Q: What is the target?

A: It is a DUF427 domain-containing protein from Actinomycetes, possibly just one domain of it.

Q: Here is its sequence: MTRAVWNGTVVAEVARTVAVEGNPYVPPDALRREYVATSRTRTWCFWKGVARYYTVRVGGASLPHGAGYHPRPSPPARRIPGHAAFGPGVVVEDHREPE

The starting binder is an antibody Fv: VH: EVQLVQSGAEVKKPGSSVKVSCKASGGTFSKYPLSWVRQAPGQGLEWMGGIAVRYGTTNYAQKFQGRVTITADESTSTAYMELSSLRSEDTAVYYCAREDYLFLYLDIWGQGTLVTVSS VL: NFMLTQPHSVSESPGKTVTISCTRSSGSIDDTFVYWYQQRPGSAPTTVIYRNNVRPSGVPDRFSGSIDSSSNSASLTISGLKTEDEADYYCQSDDFSLNSIVFGGGTKLTVL

A model of the two together, with the target as the first chain:
């Protein structure tokens, strides 16, 4: 399993990511929605299209823009509609569950 | 240890074209988007366009649309920017820069290529 | 489209703190990220801040970035100034109306 962990909490978990230029993207349904909130911040990527962001929230702590996604990716990135990649501070790792 | 090495300075006549090269060392060329940014003497930075090398996808700033062509050759790890119909206002240092794929900022810049357009 | 306005120059003594502003003329500074670049004389730019306030690896922690929504501006703050910090500094944001990136006019920092 691949896990995204912030502030000691698993905020996404999935069996497989989609790699775009080595950056792992998780499907939208892999996000644990109780730990993310939408942001109005956008960026423009000249080849992937417009990116939007989530704020990652765990308890009383928040990480603004901790995850990014392309709701309508440009054709070169058509494999990742709504998929999320995680920014600085979020650890993406393979994990085995304990018994 | 990763470097972007650009071709040498050029002096051009108005109406001609220039093609600046940007060679990546360190062996990860196709993984990174590349941008071209210019700087006229005593002026600020201006984004011209970029290429997603793996996909061959280009995008150009509207100001340069129709005059700029950005290409890449993966076999030689080299990107090219060609600017046509040169004017004296195109006198500038031309930089290539790559975007870090993990942190998404321009992490490596070439040393710059001075293009002087004079009659 | 919009402009990013920076002071033409700032100066300050070694060991002190300087702040360089970057004001967005229309739309909200919060709509997108602000990046900061340092350019020493005769050299290519390097990134010192990305995503408003994050430092690339190797950039000293005396460099910091911030956003002020009420003044529609971003700031680069350099504490503990060193003579090696003497450079031009540029802010940058995305312009969705032009499908392009926009740089500020640049600020010359003099360390006296």
């Amino acid at each position: 399993m691949t896990r995204a962990v912030w502030n000691g909490t698993v905020v996404a978990e999935v069996a497989r990511t989609v790699a775009v230029e080595g950056n792992p993207y998780v499907p939208p349904d892999a996000l644990r929605r109780e730990y993310v909130a939408t942001s109005r911040t956008r960026t423009w990527c000249f080849w992937k299209g417009v990116a939007r962001y989530y704020t990652v929230r765990v308890g009383g702590a928040s990480l603004p823009h901790g995850a990014g996604y392309h709701p309508r990716p440009s054709p070169p990135a058509r494999r990742i509609p709504g998929h999320a990649a995680f920014g600085p501070g979020v650890v993406v790792e393979d994990h085995r569950e304990p018994e | 240890e990763v470097q972007l090495v650009q071709s040498g300075a050029e002096v051009k006549k108005p109406g001609s074209s220039v093609k600046v090269s940007c060679k990546a060392s360190g062996g990860t060329f196709s993984k990174y988007p590349l941008s071209w940014v210019r700087q006229a003497p005593g002026q600020g930075l201006e984004w011209m366009g970029g290429i997603a090398v793996r996909y061959g996808t280009t995008n150009y700033a509207q100001k340069f649309q129709g005059r700029v062509t950005i290409t890449a050759d993966e076999s030689t790890s080299t990107a090219y920017m060609e600017l046509s119909s040169l004017r004296s206002e195109d006198t500038a240092v031309y930089y290539c820069a790559r975007e870090d794929y993990l942190f998404l900022y321009l992490d490596i810049w070439g040393q710059g290529t001075l293009v002087t357009v004079s009659s | 489209n919009f402009m990013l306005t920076q002071p033409h120059s700032v100066s300050e003594s070694p060991g002190k703190t300087v702040t360089i502003s970057c004001t967005r003329s229309s739309g909200s500074i919060d709509d997108t990220f602000v990046y900061w670049y340092q350019q020493r004389p005769g050299s290519a730019p390097t990134t010192v801040i990305y995503r408003n306030n994050v430092r690339p690896s190797g950039v000293p922690d005396r460099f910091s970035g911030s956003i002020d929504s009420s003044s529609n501006s971003a700031s680069l703050t350099i504490s503990g100034l060193k003579t090696e910090d003497e450079a031009d500094y540029y802010c940058q944001s995305d312009d969705f109306s032009l499908n392009s990136i926009v740089f500020g006019g640049g600020t010359k920092l003099t360390v006296l």

Where does it sit on the target?

A: It covers the target stretch from R40 to W47, including the aromatic W44, F46 and W47, and reaches E21, Y53, H65 and P88. Binder residues carry HC or LC, for heavy or light chain, and are numbered sequentially along each; unprefixed residues are the target's. All structures and binding effects here are computed, not measured, and may be mistaken.

Q: What does HC P33N + HC G50W + LC R51Y + LC F96Y do?

A: This candidate is predicted to bind far worse, so the parent sequence stays. Originally, HC P33 rests against E21, F46 and W47, and LC F96 against R42, T43 and W44. The mutant has no reliable pose to interpret, though tryptophan at HC 50 may crowd nearby F46.

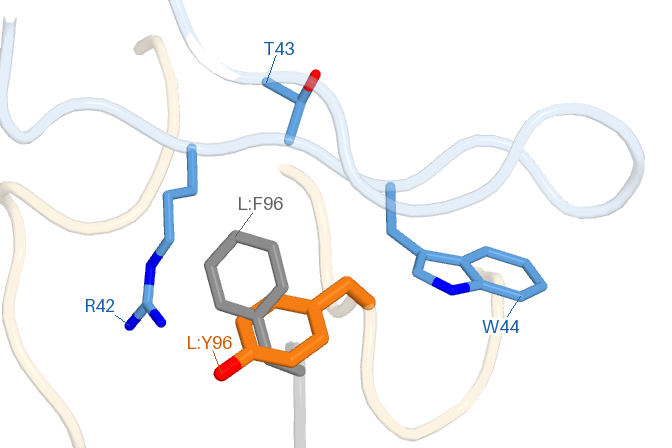
LC F96Y beside R42, T43 and W44, with the old side chain gray, the new one orange and target residues blue. Only one of the repeated predictions is pictured each time, with dashes for its possible hydrogen bonds; the text counts only contacts that most of the models share.

Q: What about LC I101Y, in CDR-L3?

A: Predicted affinity increases greatly, and this becomes the parent sequence. Isoleucine makes no lasting contact, whereas tyrosine lies against W44 and hydrogen-bonds to the backbones of W44 and F46. Its longer reach and hydroxyl probably explain the gain.

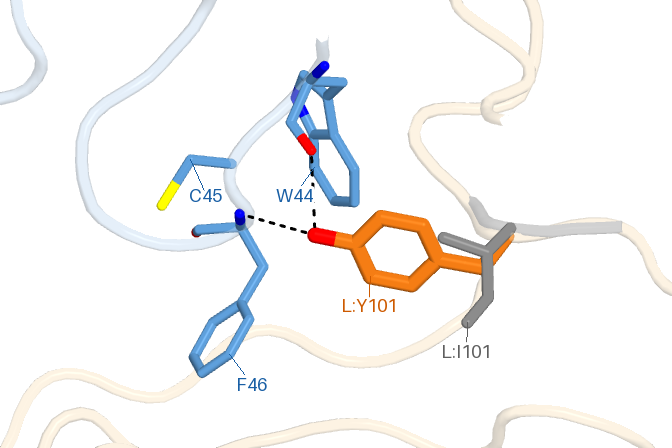
LC I101Y with target W44, C45 and F46.

Q: And HC Y101D + LC Y50K + LC D94N + LC N99S?

A: It ranks far lower and is dropped. In CDR-H3, aspartate at HC 101 bonds to N23 but puts a negative charge near E21. LC 94 loses its hydrogen bond to the W44 backbone, and framework position LC 50 leaves P88. Repulsion and lost contacts could both contribute.

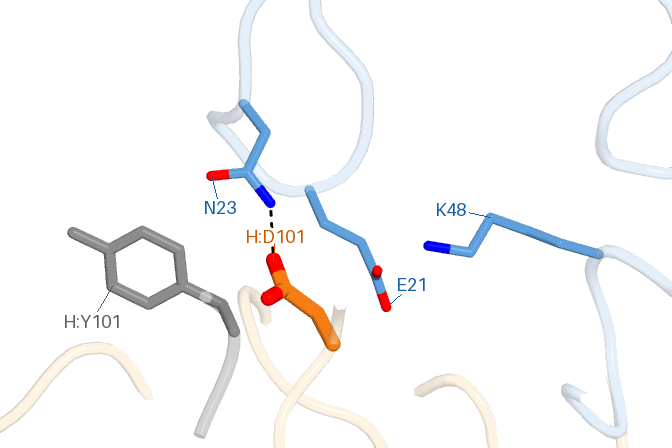
HC Y101D near E21, N23 and K48, with the old binder overlaid on the new pose.

Q: How does HC K31R + HC Y55N + LC F33L + LC S100T fare?

A: It is a better predicted binder, and all four mutations carry forward. Arginine in CDR-H1 settles against E21, which lysine only grazes. Leucine in CDR-L1 keeps phenylalanine's contacts with T41, T43, Y53 and H65, while HC N55 largely withdraws from E21, W47 and P76. Elsewhere, LC D31 gains a salt bridge to R40. No single mutation can take the credit.

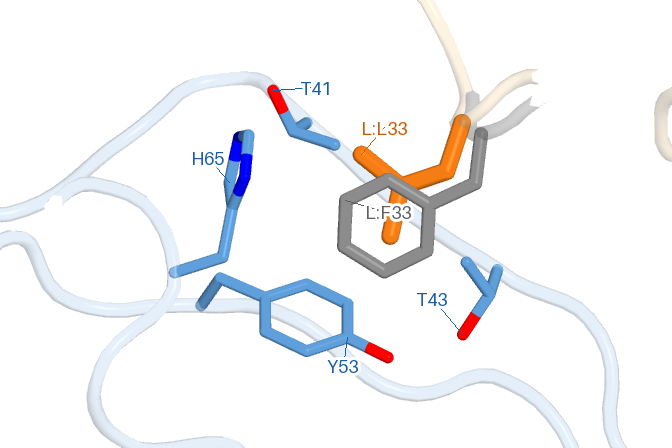
LC F33L among target T41, T43, Y53 and H65.

Q: What happens with HC N59D + HC L102I + LC D30G + LC T32S?

A: Predicted affinity decreases, so the parent sequence stands. In CDR-H2, aspartate at HC 59 still touches F46 but loses the bond to its backbone, plausibly because it lacks asparagine's hydrogen-bond donor. Its W44 contact goes too. HC I102 finds new partners, including Y53 and F86, without rescuing the candidate.

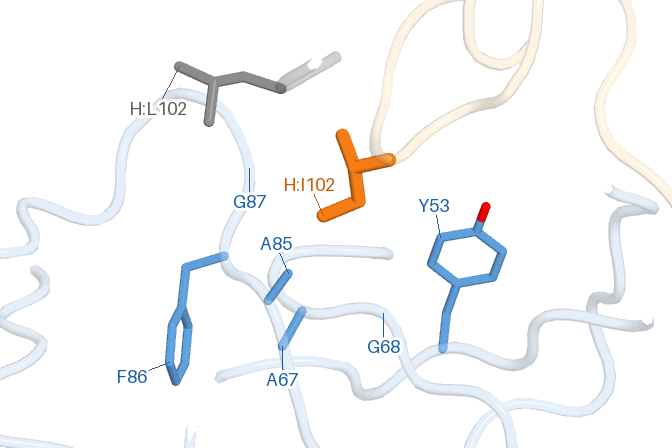
HC L102I near Y53, G68 and F86, with the old binder overlaid on the new pose.

Q: And HC L102Y + HC F103M + LC D94F + LC Y101V?

A: This set is expected to hurt and is not kept. HC Y102 spreads over H65, A67, G68 and A85 through P88. However, LC 94 and LC 101 both lose their hydrogen bonds to the target backbone, and valine scarcely reaches W44. Those CDR-L3 bonds may matter more than the added surface.

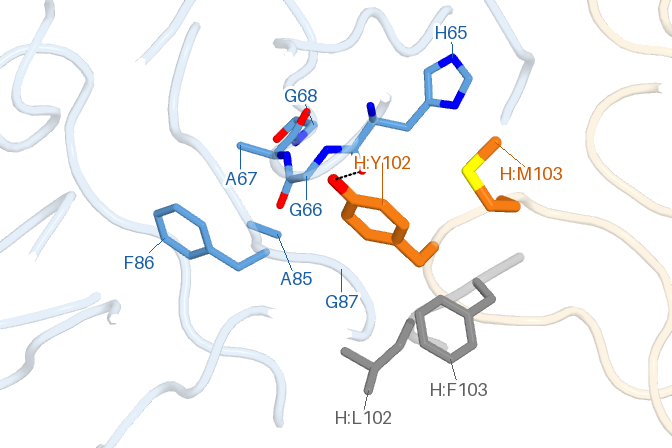
HC L102Y + HC F103M near H65, G68 and F86, with the old binder overlaid on the new pose.

Q: What of HC R54N + HC Y101Q + HC L102I + LC R51A?

A: It ranks about the same, leaving the parent sequence in place. Glutamine at HC 101 hydrogen-bonds to N23 and the E21 backbone, and HC I102 makes a backbone bond with Y53. In CDR-L2, alanine gives up arginine's hold on H65 and P88. Gains and losses may cancel.

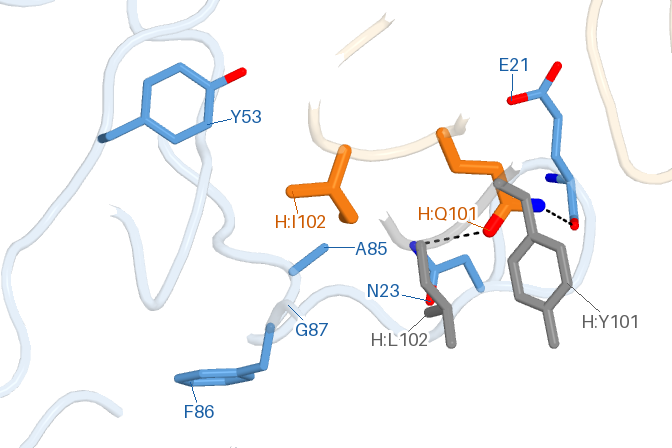
HC L102I + HC Y101Q near E21, N23 and Y53, with the old binder overlaid on the new pose.

Q: What does LC F96K do alone?

A: It is predicted to bind worse and is set aside. The CDR-L3 phenylalanine spans R42, T43, W44 and V50, while lysine keeps only W44 and V50. A broad ring seems to suit this patch better than a flexible chain, whose positive charge may also be unwelcome near R42.

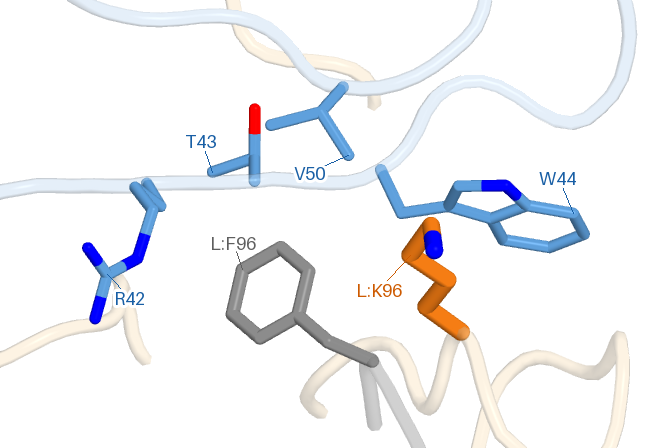
LC F96K with target R42, T43, W44 and V50.

Q: How about HC P33D + HC R54I + HC F103Y + LC D94Y?

A: It ranks higher and becomes the parent sequence. HC D33 adds a hydrogen bond to W47, despite lying near the like-charged E21, and HC I54 adds nonpolar contact with W47. HC Y103 shifts from G87 toward Y53 and H65, bonding to the H65 backbone. LC Y94 trades a backbone hydrogen bond for contact across T43 and W44. Fuller coverage of W47 and H65 may be the reason, but no mutation is isolated.

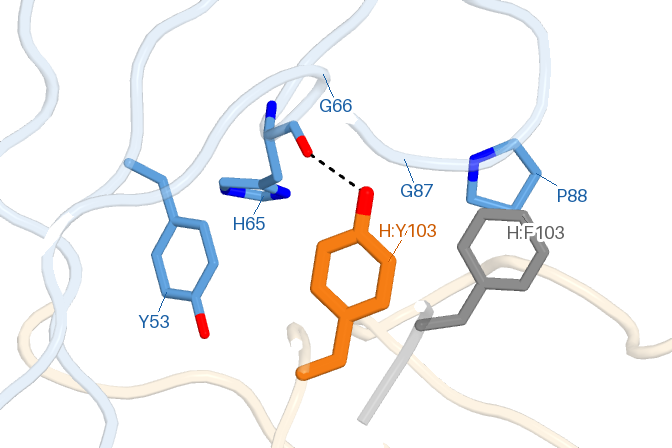
HC F103Y near Y53, H65 and P88, with the old binder overlaid on the new pose.

Q: And HC I51L, in CDR-H2?

A: Predicted affinity is essentially unchanged, and the mutation is not adopted. Either side chain only brushes F46, so the swap probably alters little that the target meets.

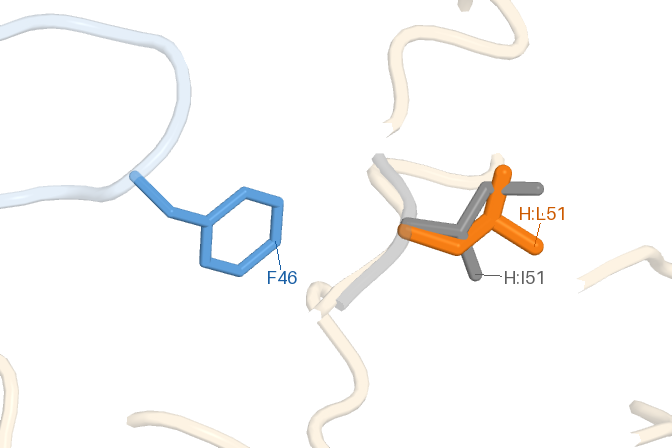
HC I51L beside target F46.

Q: What comes of HC Y32N + HC G50M + HC Y101N + LC D30T?

A: It is a much poorer predicted binder and is discarded. Methionine at HC 50 presses on F46, but framework residue HC W47 loses contact with W44 and F46, which suggests that the added bulk disturbs the fit. LC 30 also loses a salt bridge to R40, and HC 101 its bond to the F86 backbone.

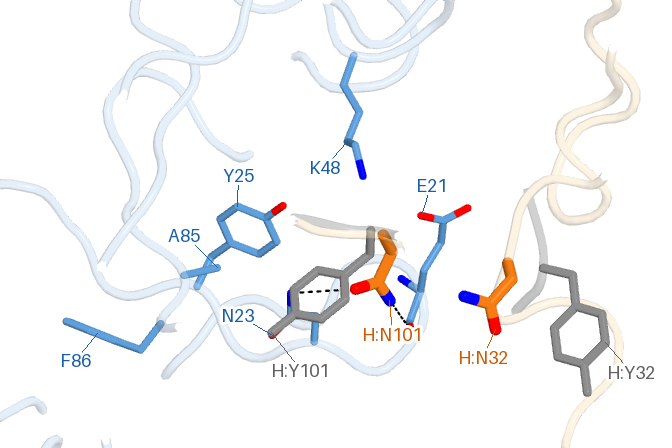
HC Y101N + HC Y32N with target E21, N23, K48 and F86.

Q: And HC G50N + HC Y101F + HC Y103V + LC D30N?

A: Predicted affinity decreases sharply, so the parent sequence remains. The mutations enlarge the glycine beside F46, replace the tyrosines that bond to the F86 and H65 backbones, and neutralize the charge paired with R40. No dependable pose emerges, so the cause is uncertain.

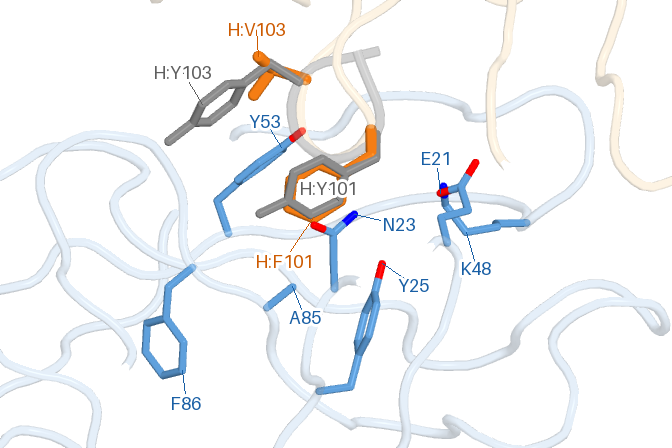
HC Y101F + HC Y103V with target N23, K48, Y53 and F86.

Q: How does HC D33T + HC Y103F + LC R51S + LC T100I compare?

A: It is predicted to bind far worse and is left behind. Without its hydroxyl, HC 103 loses the H65 backbone bond, along with its P88 contact. LC S51 bonds to H65 instead of the P64 backbone, and HC T33 bonds to both E21 and W47. These modest changes do not fully explain so large a drop.

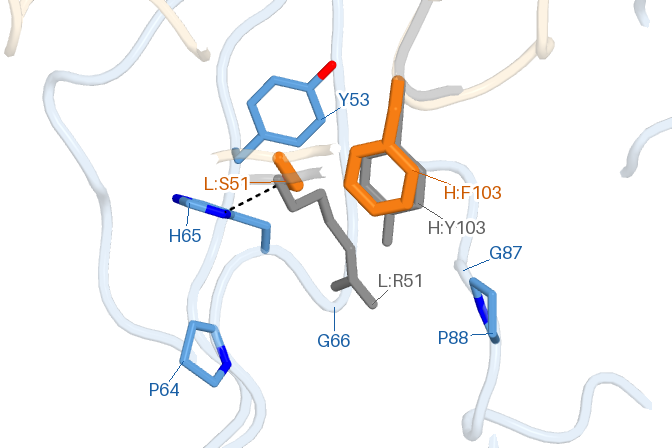
HC Y103F + LC R51S with target Y53, P64, H65 and P88.

Q: What about HC Y32L + HC D33A + HC N55S + LC N99R?

A: It ranks roughly level with the parent sequence, which is retained. Alanine at HC 33 gives up W47 but also removes a negative charge near E21, perhaps an even trade. Arginine at LC 99 stays against W44 without asparagine's hydrogen bond.

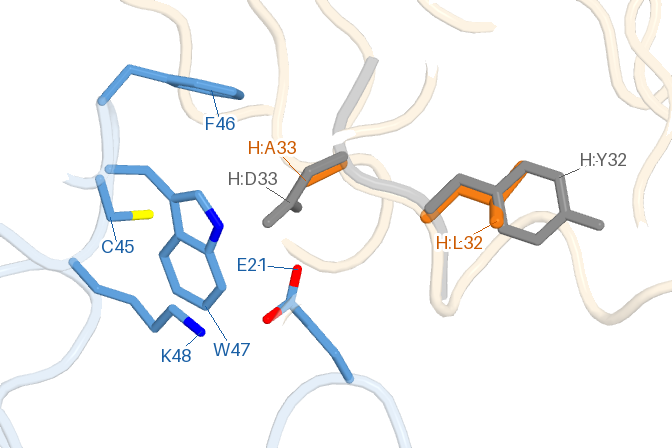
HC D33A + HC Y32L with target E21, F46 and W47.

Q: And HC D33N + HC N59P + LC L33D + LC F96L?

A: The combination is expected to hurt and is not carried forward. Proline at HC 59 cannot donate a hydrogen bond to the F46 backbone. Aspartate at LC 33 bonds to T41 but abandons Y53 and H65, whose rings likely prefer a nonpolar neighbor. Leucine at LC 96 loses T43.

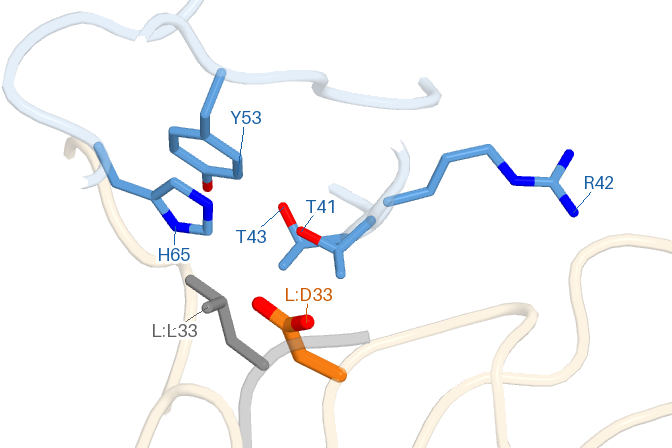
LC L33D among target T41, R42, T43, Y53 and H65.

Q: Which design is best overall?

A: The one combining LC I101Y, then HC K31R + HC Y55N + LC F33L + LC S100T, then HC P33D + HC R54I + HC F103Y + LC D94Y. It is predicted to bind far better than the start, with a confidently modelled interface.

Its sequence is: VH: EVQLVQSGAEVKKPGSSVKVSCKASGGTFSRYDLSWVRQAPGQGLEWMGGIAVINGTTNYAQKFQGRVTITADESTSTAYMELSSLRSEDTAVYYCAREDYLYLYLDIWGQGTLVTVSS VL: NFMLTQPHSVSESPGKTVTISCTRSSGSIDDTLVYWYQQRPGSAPTTVIYRNNVRPSGVPDRFSGSIDSSSNSASLTISGLKTEDEADYYCQSYDFSLNTYVFGGGTKLTVL

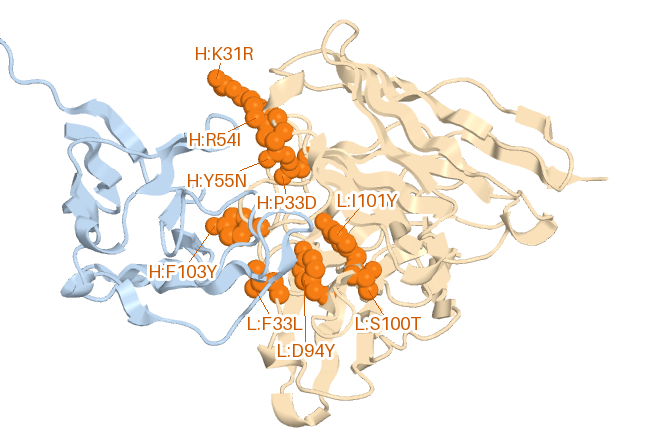
The final complex, with the target pale blue, the binder pale orange and side chains that differ from the start as orange spheres.

Q: So what does this target want from a binder?

A: The predictions favor surrounding W44, F46 and W47 while hydrogen-bonding to the nearby backbone. The clearest evidence, from single mutations, supports tyrosine at LC 101 and phenylalanine at LC 96. Both lie against W44 in the final model, although LC Y101 no longer shows its earlier hydrogen bonds.

Grouped mutations more tentatively favor asparagine at HC 59 for the F46 backbone, tyrosine at HC 103 for the H65 backbone, a nonpolar residue at LC 33 for Y53 and H65, and aspartate at LC 30 for R40. HC 33 and HC 55 appear more tolerant.

The predictions argue against lysine at LC 96 and, less directly, against aspartate at HC 101 or anything larger than glycine at HC 50. Every candidate replacing that glycine ranks far lower, though always alongside other mutations. Extra CDR-H3 contact is not expected to pay when it comes with a weaker hold on W44 and F46.